Designing an antibody Fv against a Hymenobacter STAS/SEC14 domain-containing protein

This site on a STAS/SEC14 domain-containing protein from Hymenobacter poses a mixed chemical problem. Its helices set leucines and alanines among polar side chains, while neighboring loops expose backbone and charged groups. A binder has to cover the greasy patches and replace the water it strips from the polar ones. Every structure and outcome here is computed, not measured.

Target sequence: MLRLLYHSPTLSIEADEYHGWLYANWRHVPGLPAVQGGCAAILDCLQQTGYCRILNDNRLVCSLWAEAAEWVGRTFMPQLDAAGVRHLAWINARSMYGRLSSSQAVAYTERPHTRLFDDYAEAVAWLRAAEGP

Starting Fv: VH: DVQLQESGPSLVKPSQTLSLTCSVTGDVIKVNRLSWIRKFPGNRLEYMGYVDFDGETAYNPSLKSRISITRDTSKNQYYLDLNSVTTEDTATYYCANVHFQYWGQGTLVTVSA VL: DIVLTQSPATLSVTPGNSVSLSCRASQSVETLLHWYQQKSHESPRLLIKFANLLQSGIPSRFSGSGSGTDFTLSINSVETEDFGMYFCQQTARKHQTFGGGTKLEIK

This is the structural model for those sequences.
């Protein structure tokens, strides 16, 4: 059901072959270069799968990545849109700083359609309701 | 892997409609969005438009009065219709997937009396 | 329309030397700029996506840089198989556009 596509100390990416979306699970946030590297891996996995929905999980992120938030919002989100991503369900970090960073990133763009969640099951339900290929 | 292949007439008379088919085999989900691109004599590339997996289209403004891009998901085929062609529409026509990583081989269409 | 201007139109190089190809956009395309190679009688081949993301199977001597309006494709130590046409493409707008191309040829 889940097939591993990419793994690093910072990020694992799995193809959810039952739902037809990418599951990106982040763990450490050492800074902007690591964020950029993980985002490049996500783009590569989109090309491998052709999926248009992403479940982005930050529950294990325990540090502030605010310096990357603008880059994610202004650069990465438009890249996702250009790569055909329609919906992004983003599960918040447990920490206040991670939550602030996610909110900042999402505020920079309207596309892809992005929604923040605290609960995994609610994120999955929302993403399932979105149409995919 | 996914494979795309263009097919259709190689010669079309002026004022007629140019109709091409892009057939997709293999891992068809990787198409997601199908684009048509053409290359004119002299190596100039022109983006013509796309049809998305949900049927949404977008067309080159210079072509929008003459172009139609459609699909038949049951056959994994995509179609280009270009109305009222002139000799200036002579080009090699390509189809490509959403990431532009898979392209058909291209088909040369000559518009001549 | 966003116009992409590629320079030079033709670039002659001796194999083993390095080159840089320029693509300039009439309006900012941020990082939504991509590079292709096209050899005679072949379909375009994607080299670089999003200004600097090298595609799988493309030799590491290729690299891309830039953002906004000014972009560069670099080829370190050009090999004989690299000769052909190079195009840039923007996807920042629904109407996408290509540059006029740079021909890379043997000196």
């Amino acid at each position: 059901m889940l097939r591993l596509l990419y793994h690093s100390p910072t990020l694992s990416i799995e193809a959810d072959e039952y739902h037809g979306w990418l599951y990106a699970n982040w763990r450490h946030v050492p800074g902007l270069p690591a964020v950029q590297g993980g985002c490049a891996a996500i783009l590569d996995c989109l090309q491998q799968t052709g999926y248009c929905r992403i479940l982005n999980d930050n529950r294990l992120v325990c540090s502030l990545w605010a310096e990357a938030a603008e880059w994610v919002g202004r650069t990465f989100m438009p890249q996702l849109d250009a790569a055909g991503v329609r919906h992004l369900a983003w599960i918040n970090a447990r920490s206040m700083y991670g939550r602030l960073s996610s909110s900042q990133a999402v505020a920079y763009t309207e596309r892809p359609h992005t929604r923040l969640f605290d609960d995994y099951a609610e994120a999955v339900a929302w993403l399932r309701a979105a149409e995919g290929p | 892997d996914v494979q795309l292949q263009e097919s259709g007439p190689s010669l079309v008379k002026p004022s007629q409609t140019l109709s091409l088919t892009c057939s997709v085999t293999g891992d068809v989900i990787k198409v997601n969005r199908l684009s048509w691109i053409r290359k004119f004599p002299g190596n100039r590339l022109e983006y013509m438009g796309y049809v998305d997996f949900d049927g949404e289209t977008a067309y080159n403004p210079s072509l929008k009065s003459r172009i139609s891009i459609t699909r038949d998901t049951s056959k994994n085929q995509y179609y280009l219709d270009l109305n009222s062609v002139t000799t200036e529409d002579t080009a090699t026509y390509y189809c490509a997937n959403v990431h532009f990583q898979y392209w058909g081989q291209g088909t040369l269409v000559t518009v001549s009396a | 329309d966003i116009v992409l201007t590629q320079s030079p139109a033709t670039l002659s190089v001796t194999p083993g030397n390095s080159v840089s190809l320029s693509c300039r956009a009439s309006q900012s395309v941020e990082t939504l700029l991509h590079w292709y190679q096209q050899k005679s009688h072949e379909s375009p081949r994607l080299l670089i996506k999003f200004a600097n993301l090298l595609q799988s199977g493309i030799p590491s001597r290729f690299s891309g840089s830039g953002s906004g309006t000014d972009f560069t494709l670099s080829i370190n130590s050009v090999e004989t198989e690299d000769f052909g046409m190079y195009f840039c493409q923007q996807t920042a707008r629904k109407h996408q556009t290509f540059g006029g191309g740079t021909k890379l040829e043997i000196k």

Numbering is sequential along each chain, not by an antibody scheme. Binder residues are marked VH or VL, and all others belong to the target. Each variant is built from and compared with the parent sequence, the best design so far.

Variant 1. VL E30V is predicted to leave binding about the same. This CDR-L1 glutamate only grazes target R74 and P78, whereas valine rests against T75. The new contact brings no clear benefit, so glutamate stays.

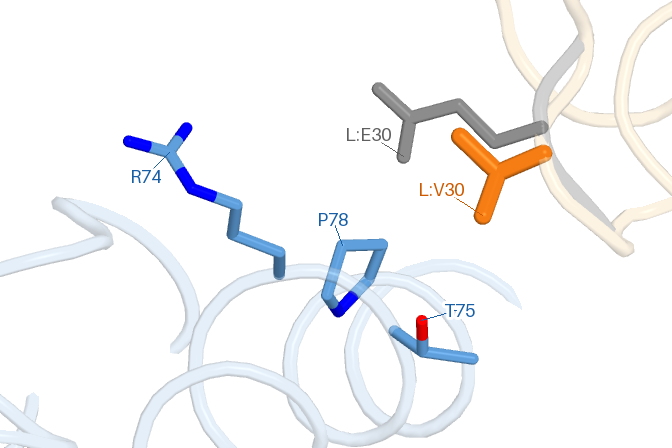
VL E30V near target R74, T75 and P78, with the old side chain gray, the new one orange and target residues blue. Throughout, dashed lines are the polar contacts of just the one model drawn; a bond that most other predictions lack is treated as absent in the text.

Variant 2. By the model's reckoning, VH Q101N is a stronger binder than the parent sequence. The CDR-H3 amide side chain becomes one carbon shorter, but both versions merely brush target Q47, so the contacts do not explain the gain. The substitution is carried forward.

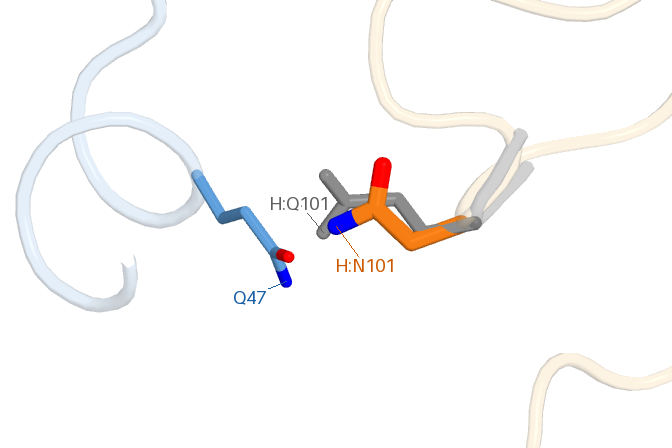
VH Q101N beside target Q47.

Variant 3. VL F50I sends predicted binding sharply downward. In CDR-L2, phenylalanine lies against the target's helical L43, Q79 and A82. With isoleucine, the Fv cannot be placed reliably, suggesting that a branched side chain is a poor substitute for the broad, flat ring.

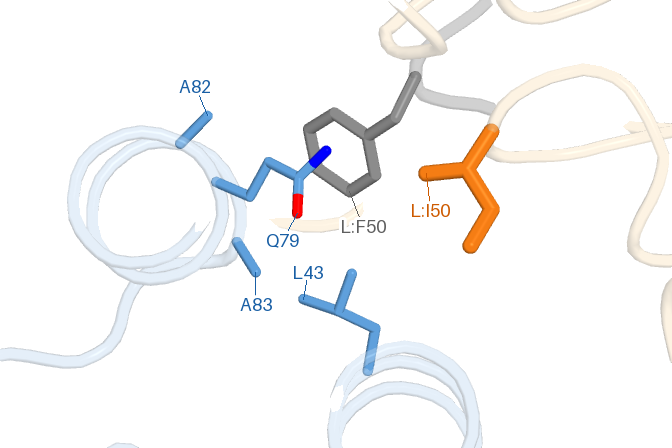
VL F50I with target L43, Q79, A82 and A83.

Variant 4. VH I29H/F53D appears to impair modelled binding. In CDR-H1, histidine trades packing against target Y51 and P133 for a hydrogen bond to the T49 backbone. In CDR-H2, aspartate forms a salt bridge with R86 but gives up the ring's coverage of C52, R86 and E131 through P133. VH N32 and VH R33 gain hydrogen bonds too. Lost aromatic packing may outweigh these polar gains, though neither substitution is tested alone.

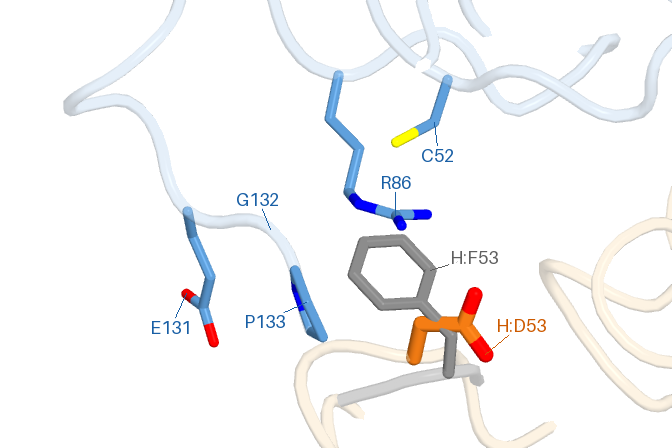
VH F53D with target C52, R86 and E131 through P133.

Variant 5. VL F50L/L53F makes the Fv bind far worse in the prediction. The original CDR-L2 pair covers target L43, Q79, A82 and A40, while the swapped pair yields no dependable complex. A ring at VL 53 apparently cannot stand in for one at VL 50.

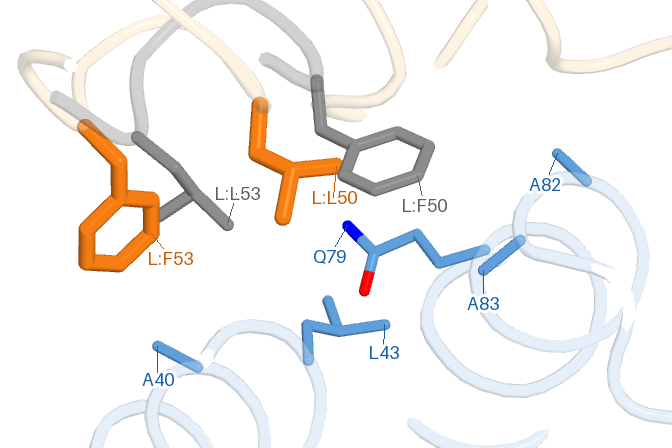
VL F50L/L53F with target A40, L43, Q79 and A82.

Variant 6. VH H99T is computed to be a weaker binder than the parent sequence. This CDR-H3 histidine hydrogen-bonds to the target's L46 backbone and nestles against L46, Q47 and A83. Threonine keeps only A83, probably because it is too short to reach the rest. New contacts from VH N32 to G84 and VH N101 to Q47 do not compensate.

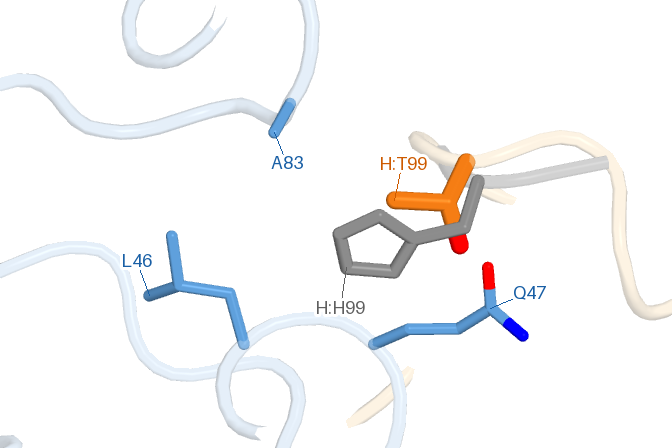
VH H99T with target L46, Q47 and A83.

Variant 7. With VL F50L, expected binding falls steeply. The ring's contacts with target L43, Q79 and A82 give way to an uncertain placement. Leucine alone is thus enough to cause a loss like that in variant 5, despite being hydrophobic.

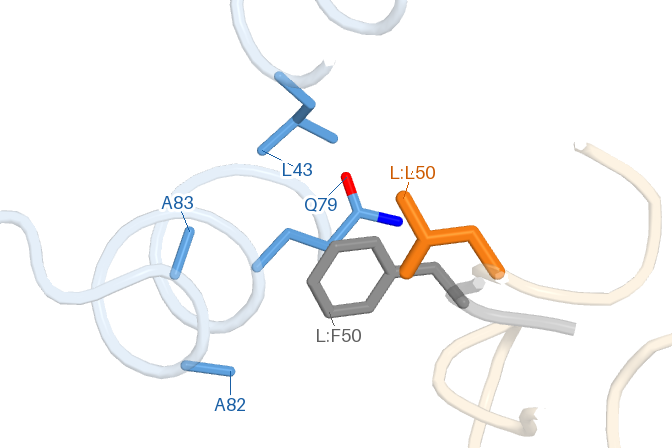
VL F50L with target L43, Q79, A82 and A83.

Variant 8. VH I29W/VL T31H appears to weaken predicted binding greatly. Tryptophan loses isoleucine's packing against target Y51 and P133 and only skims T49 and G50. In CDR-L1, histidine still meets T75 but lacks threonine's hydrogen bond to Q79. VL F50 also loses A82, while VH N101 gains packing against Q47. Either substitution could be responsible.

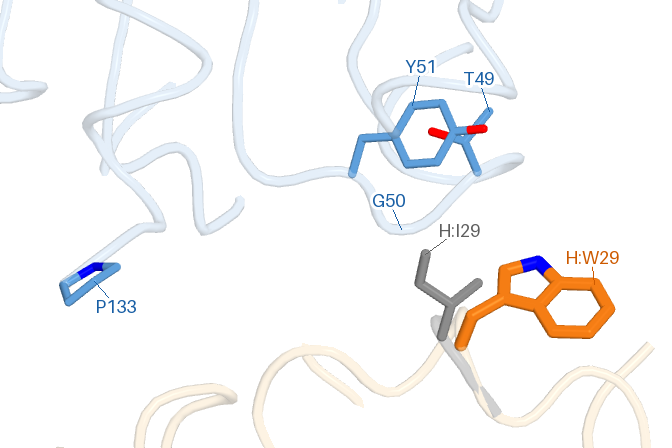
VH I29W with target T49, G50, Y51 and P133.

Variant 9. VH I29S/VL F50H makes computed binding much worse. The parent residues touch target Y51 and P133 and the patch around L43, respectively, but the variant has no trustworthy bound structure. Histidine may be too small and polar to replace phenylalanine, although serine's share is unknown.

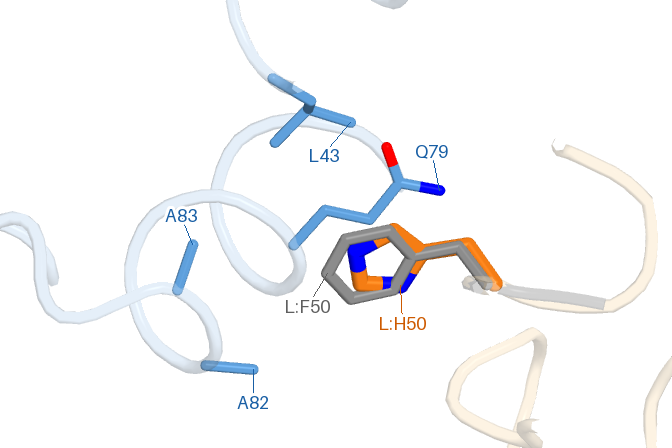
VL F50H overlaid on the parent's pose, with target L43, Q79, A82 and A83.

Variant 10. By the model's estimate, VH H99K is a far weaker binder. No reliable complex emerges. A flexible, charged lysine presumably cannot reproduce the way histidine's compact ring both bonds to the target's L46 backbone and fits against Q47 and A83.

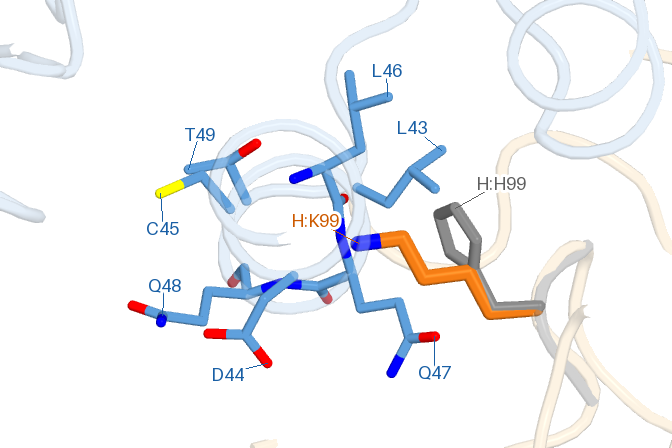
VH H99K overlaid on the parent's pose, with target L43 through T49.

Variant 11. VH V98H/VL T31R drives predicted binding far down. The CDR-H3 valine lightly touches target A83 and G84, and the threonine meets T75 and hydrogen-bonds to Q79. Their larger replacements may crowd the interface, but the variant's placement is too uncertain to tell.

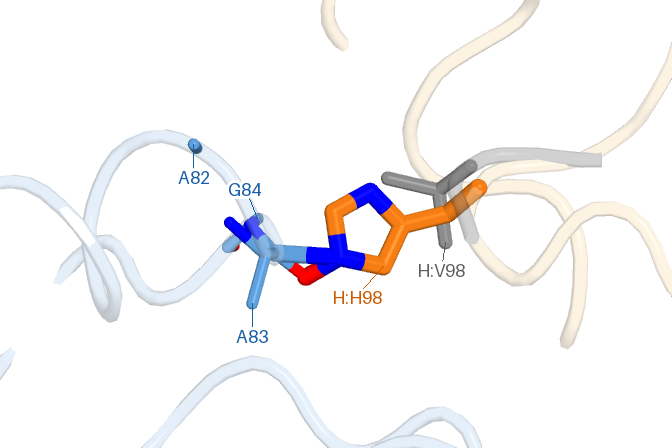
VH V98H with target A82, A83 and G84.

Variant 12. VH F53Y/VL T91K appears to improve modelled binding. Tyrosine preserves the ring's packing against target C52, R86, G132 and P133, though not E131. In CDR-L3, threonine hardly reaches A82, whereas the longer lysine lies against it and hydrogen-bonds to its backbone. Elsewhere, VL K49 gains a salt bridge to D44 and a hydrogen bond to Q47, and VH N101 settles against Q47. The credit cannot be divided, and both substitutions are carried forward.

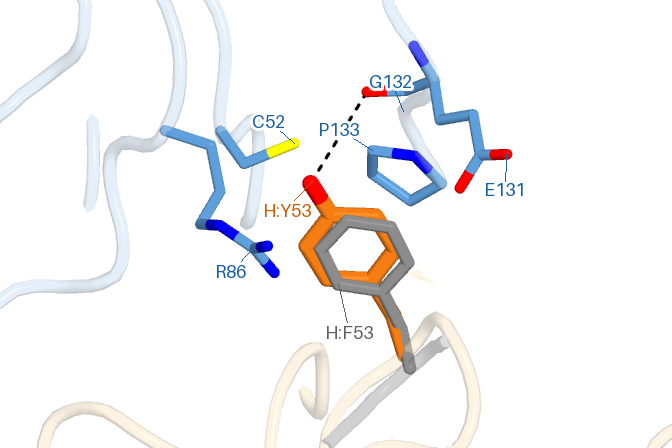
VH F53Y with target C52, R86 and E131 through P133.

Variant 13. VL T31H/F50N is expected to make the Fv bind far worse. It removes both the threonine that bonds to target Q79 and the ring covering L43, Q79 and A82, and no convincing complex remains. Disruption around Q79 is a plausible cause.

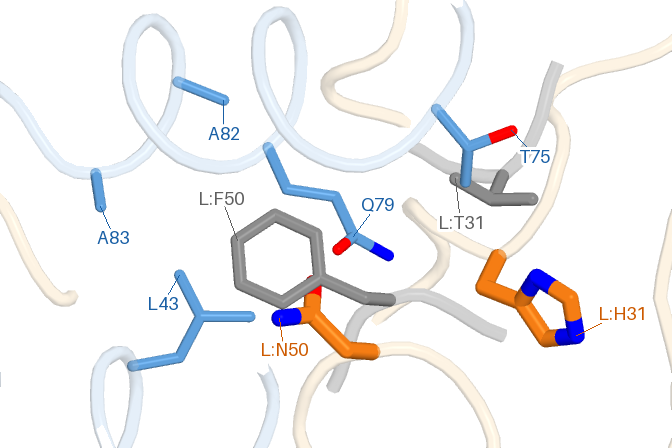
VL T31H/F50N with target L43, T75, Q79 and A82.

Variant 14. In the model, VL K49G is a weaker binder than the parent sequence. Glycine loses this framework lysine's salt bridge to target D44 and hydrogen bond to Q47, making no lasting contact itself. VH N101 also loses its Q47 packing, while VL L53 picks up L43. The lysine's charge and reach seem useful even outside the CDRs.

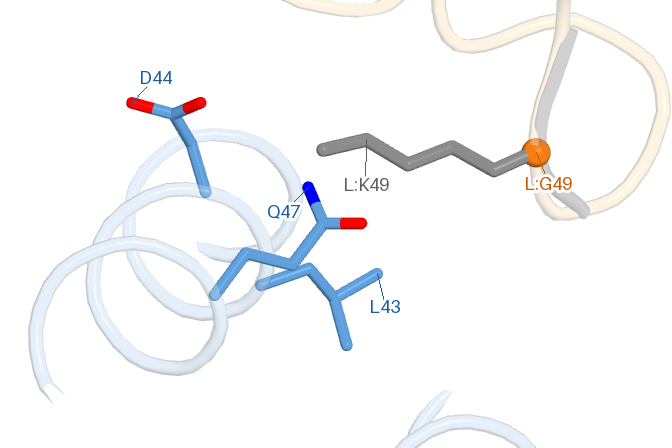
VL K49G with target L43, D44 and Q47.

Variant 15. With VH R33N/VL F50M, computed binding drops sharply. The CDR-H1 arginine only grazes target A82 and G84, whereas phenylalanine sits against L43, Q79 and A82. The variant cannot be positioned with confidence. Earlier results point to the missing ring, though methionine is not tested alone.

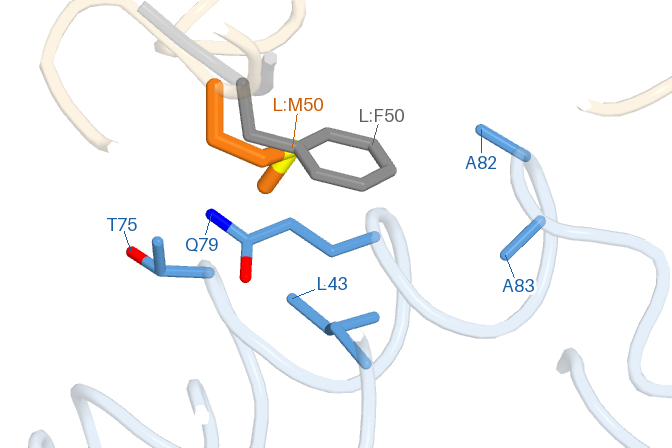
VL F50M overlaid on the parent's pose, with target L43, T75, Q79 and A82.

Variant 16. VH N101H appears to have little effect on predicted binding. Asparagine and histidine both rest against target Q47, suggesting that either polar side chain can serve. Asparagine stays.

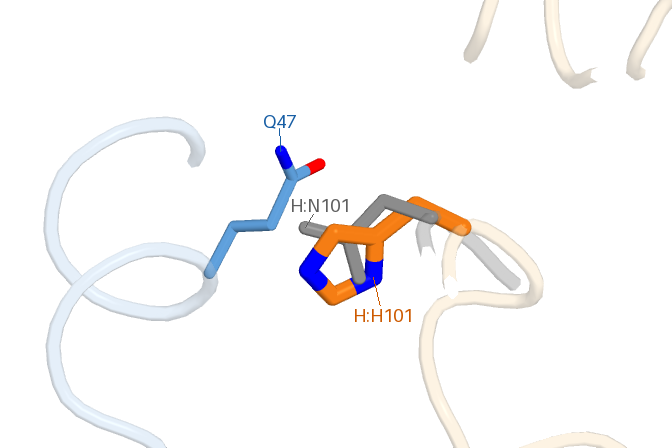
VH N101H beside target Q47.

Variant 17. VH I29K/V98I makes the Fv bind better in the prediction. Lysine gives up packing against target Y51 and P133 and just brushes T49, while isoleucine, like valine, only skims A83 and G84. The benefit may be indirect: VH N32 now meets P133, VH Y53 hydrogen-bonds to R86, and VL L32 reaches A82. Neither substitution is isolated, and both are kept.

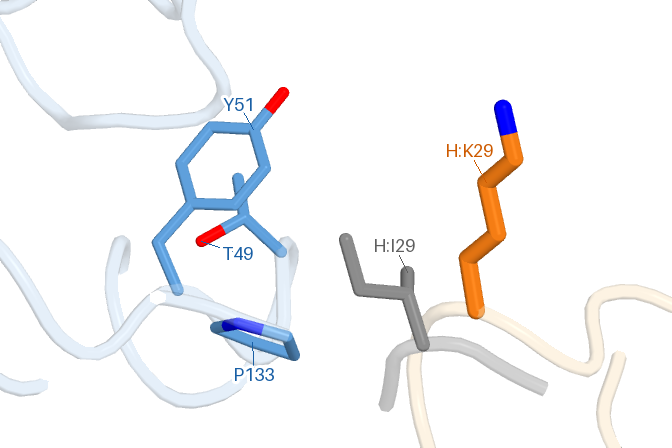
VH I29K with target T49, Y51 and P133.

The best design is variant 17, carrying VH I29K/F53Y/V98I/Q101N and VL T91K. It is predicted to bind far better than the starting Fv, with a confidently modelled interface.

Final Fv: VH: DVQLQESGPSLVKPSQTLSLTCSVTGDVKKVNRLSWIRKFPGNRLEYMGYVDYDGETAYNPSLKSRISITRDTSKNQYYLDLNSVTTEDTATYYCANIHFNYWGQGTLVTVSA VL: DIVLTQSPATLSVTPGNSVSLSCRASQSVETLLHWYQQKSHESPRLLIKFANLLQSGIPSRFSGSGSGTDFTLSINSVETEDFGMYFCQQKARKHQTFGGGTKLEIK

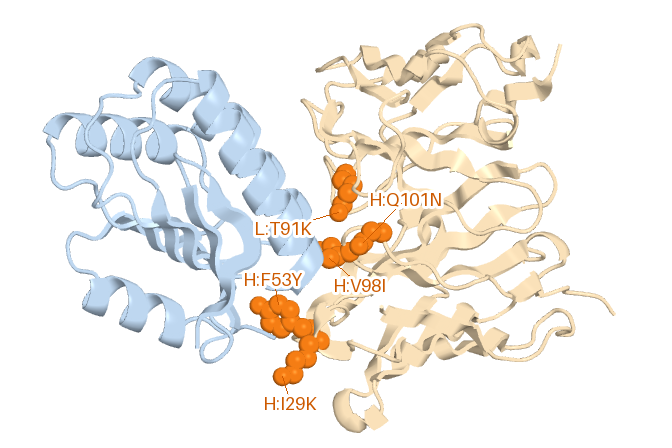
The final complex, with the target pale blue, the binder pale orange and side chains that differ from the start as orange spheres.

Along the target's helices, the predictions favor phenylalanine at VL 50 against L43 and Q79, histidine at VH 99 bonding to the L46 backbone, and lysine at VL 49 pairing with D44. Asparagine or histidine suits VH 101 beside Q47. Paired substitutions give more tentative support to threonine at VL 31 for Q79 and lysine at VL 91 for the A82 backbone.

At the target's loops, the favored design places an aromatic ring at VH 53 against C52, R86, G132 and P133. VH D52, VH D54 and VH E56 form salt bridges with R86, although none is varied here.

The predictions argue against replacing the VL 50 ring with an aliphatic side chain, putting threonine or lysine at VH 99, or removing the VL 49 lysine. Less certainly, they also disfavor bulky residues at VL 31 and trading the VH 53 ring for a charge.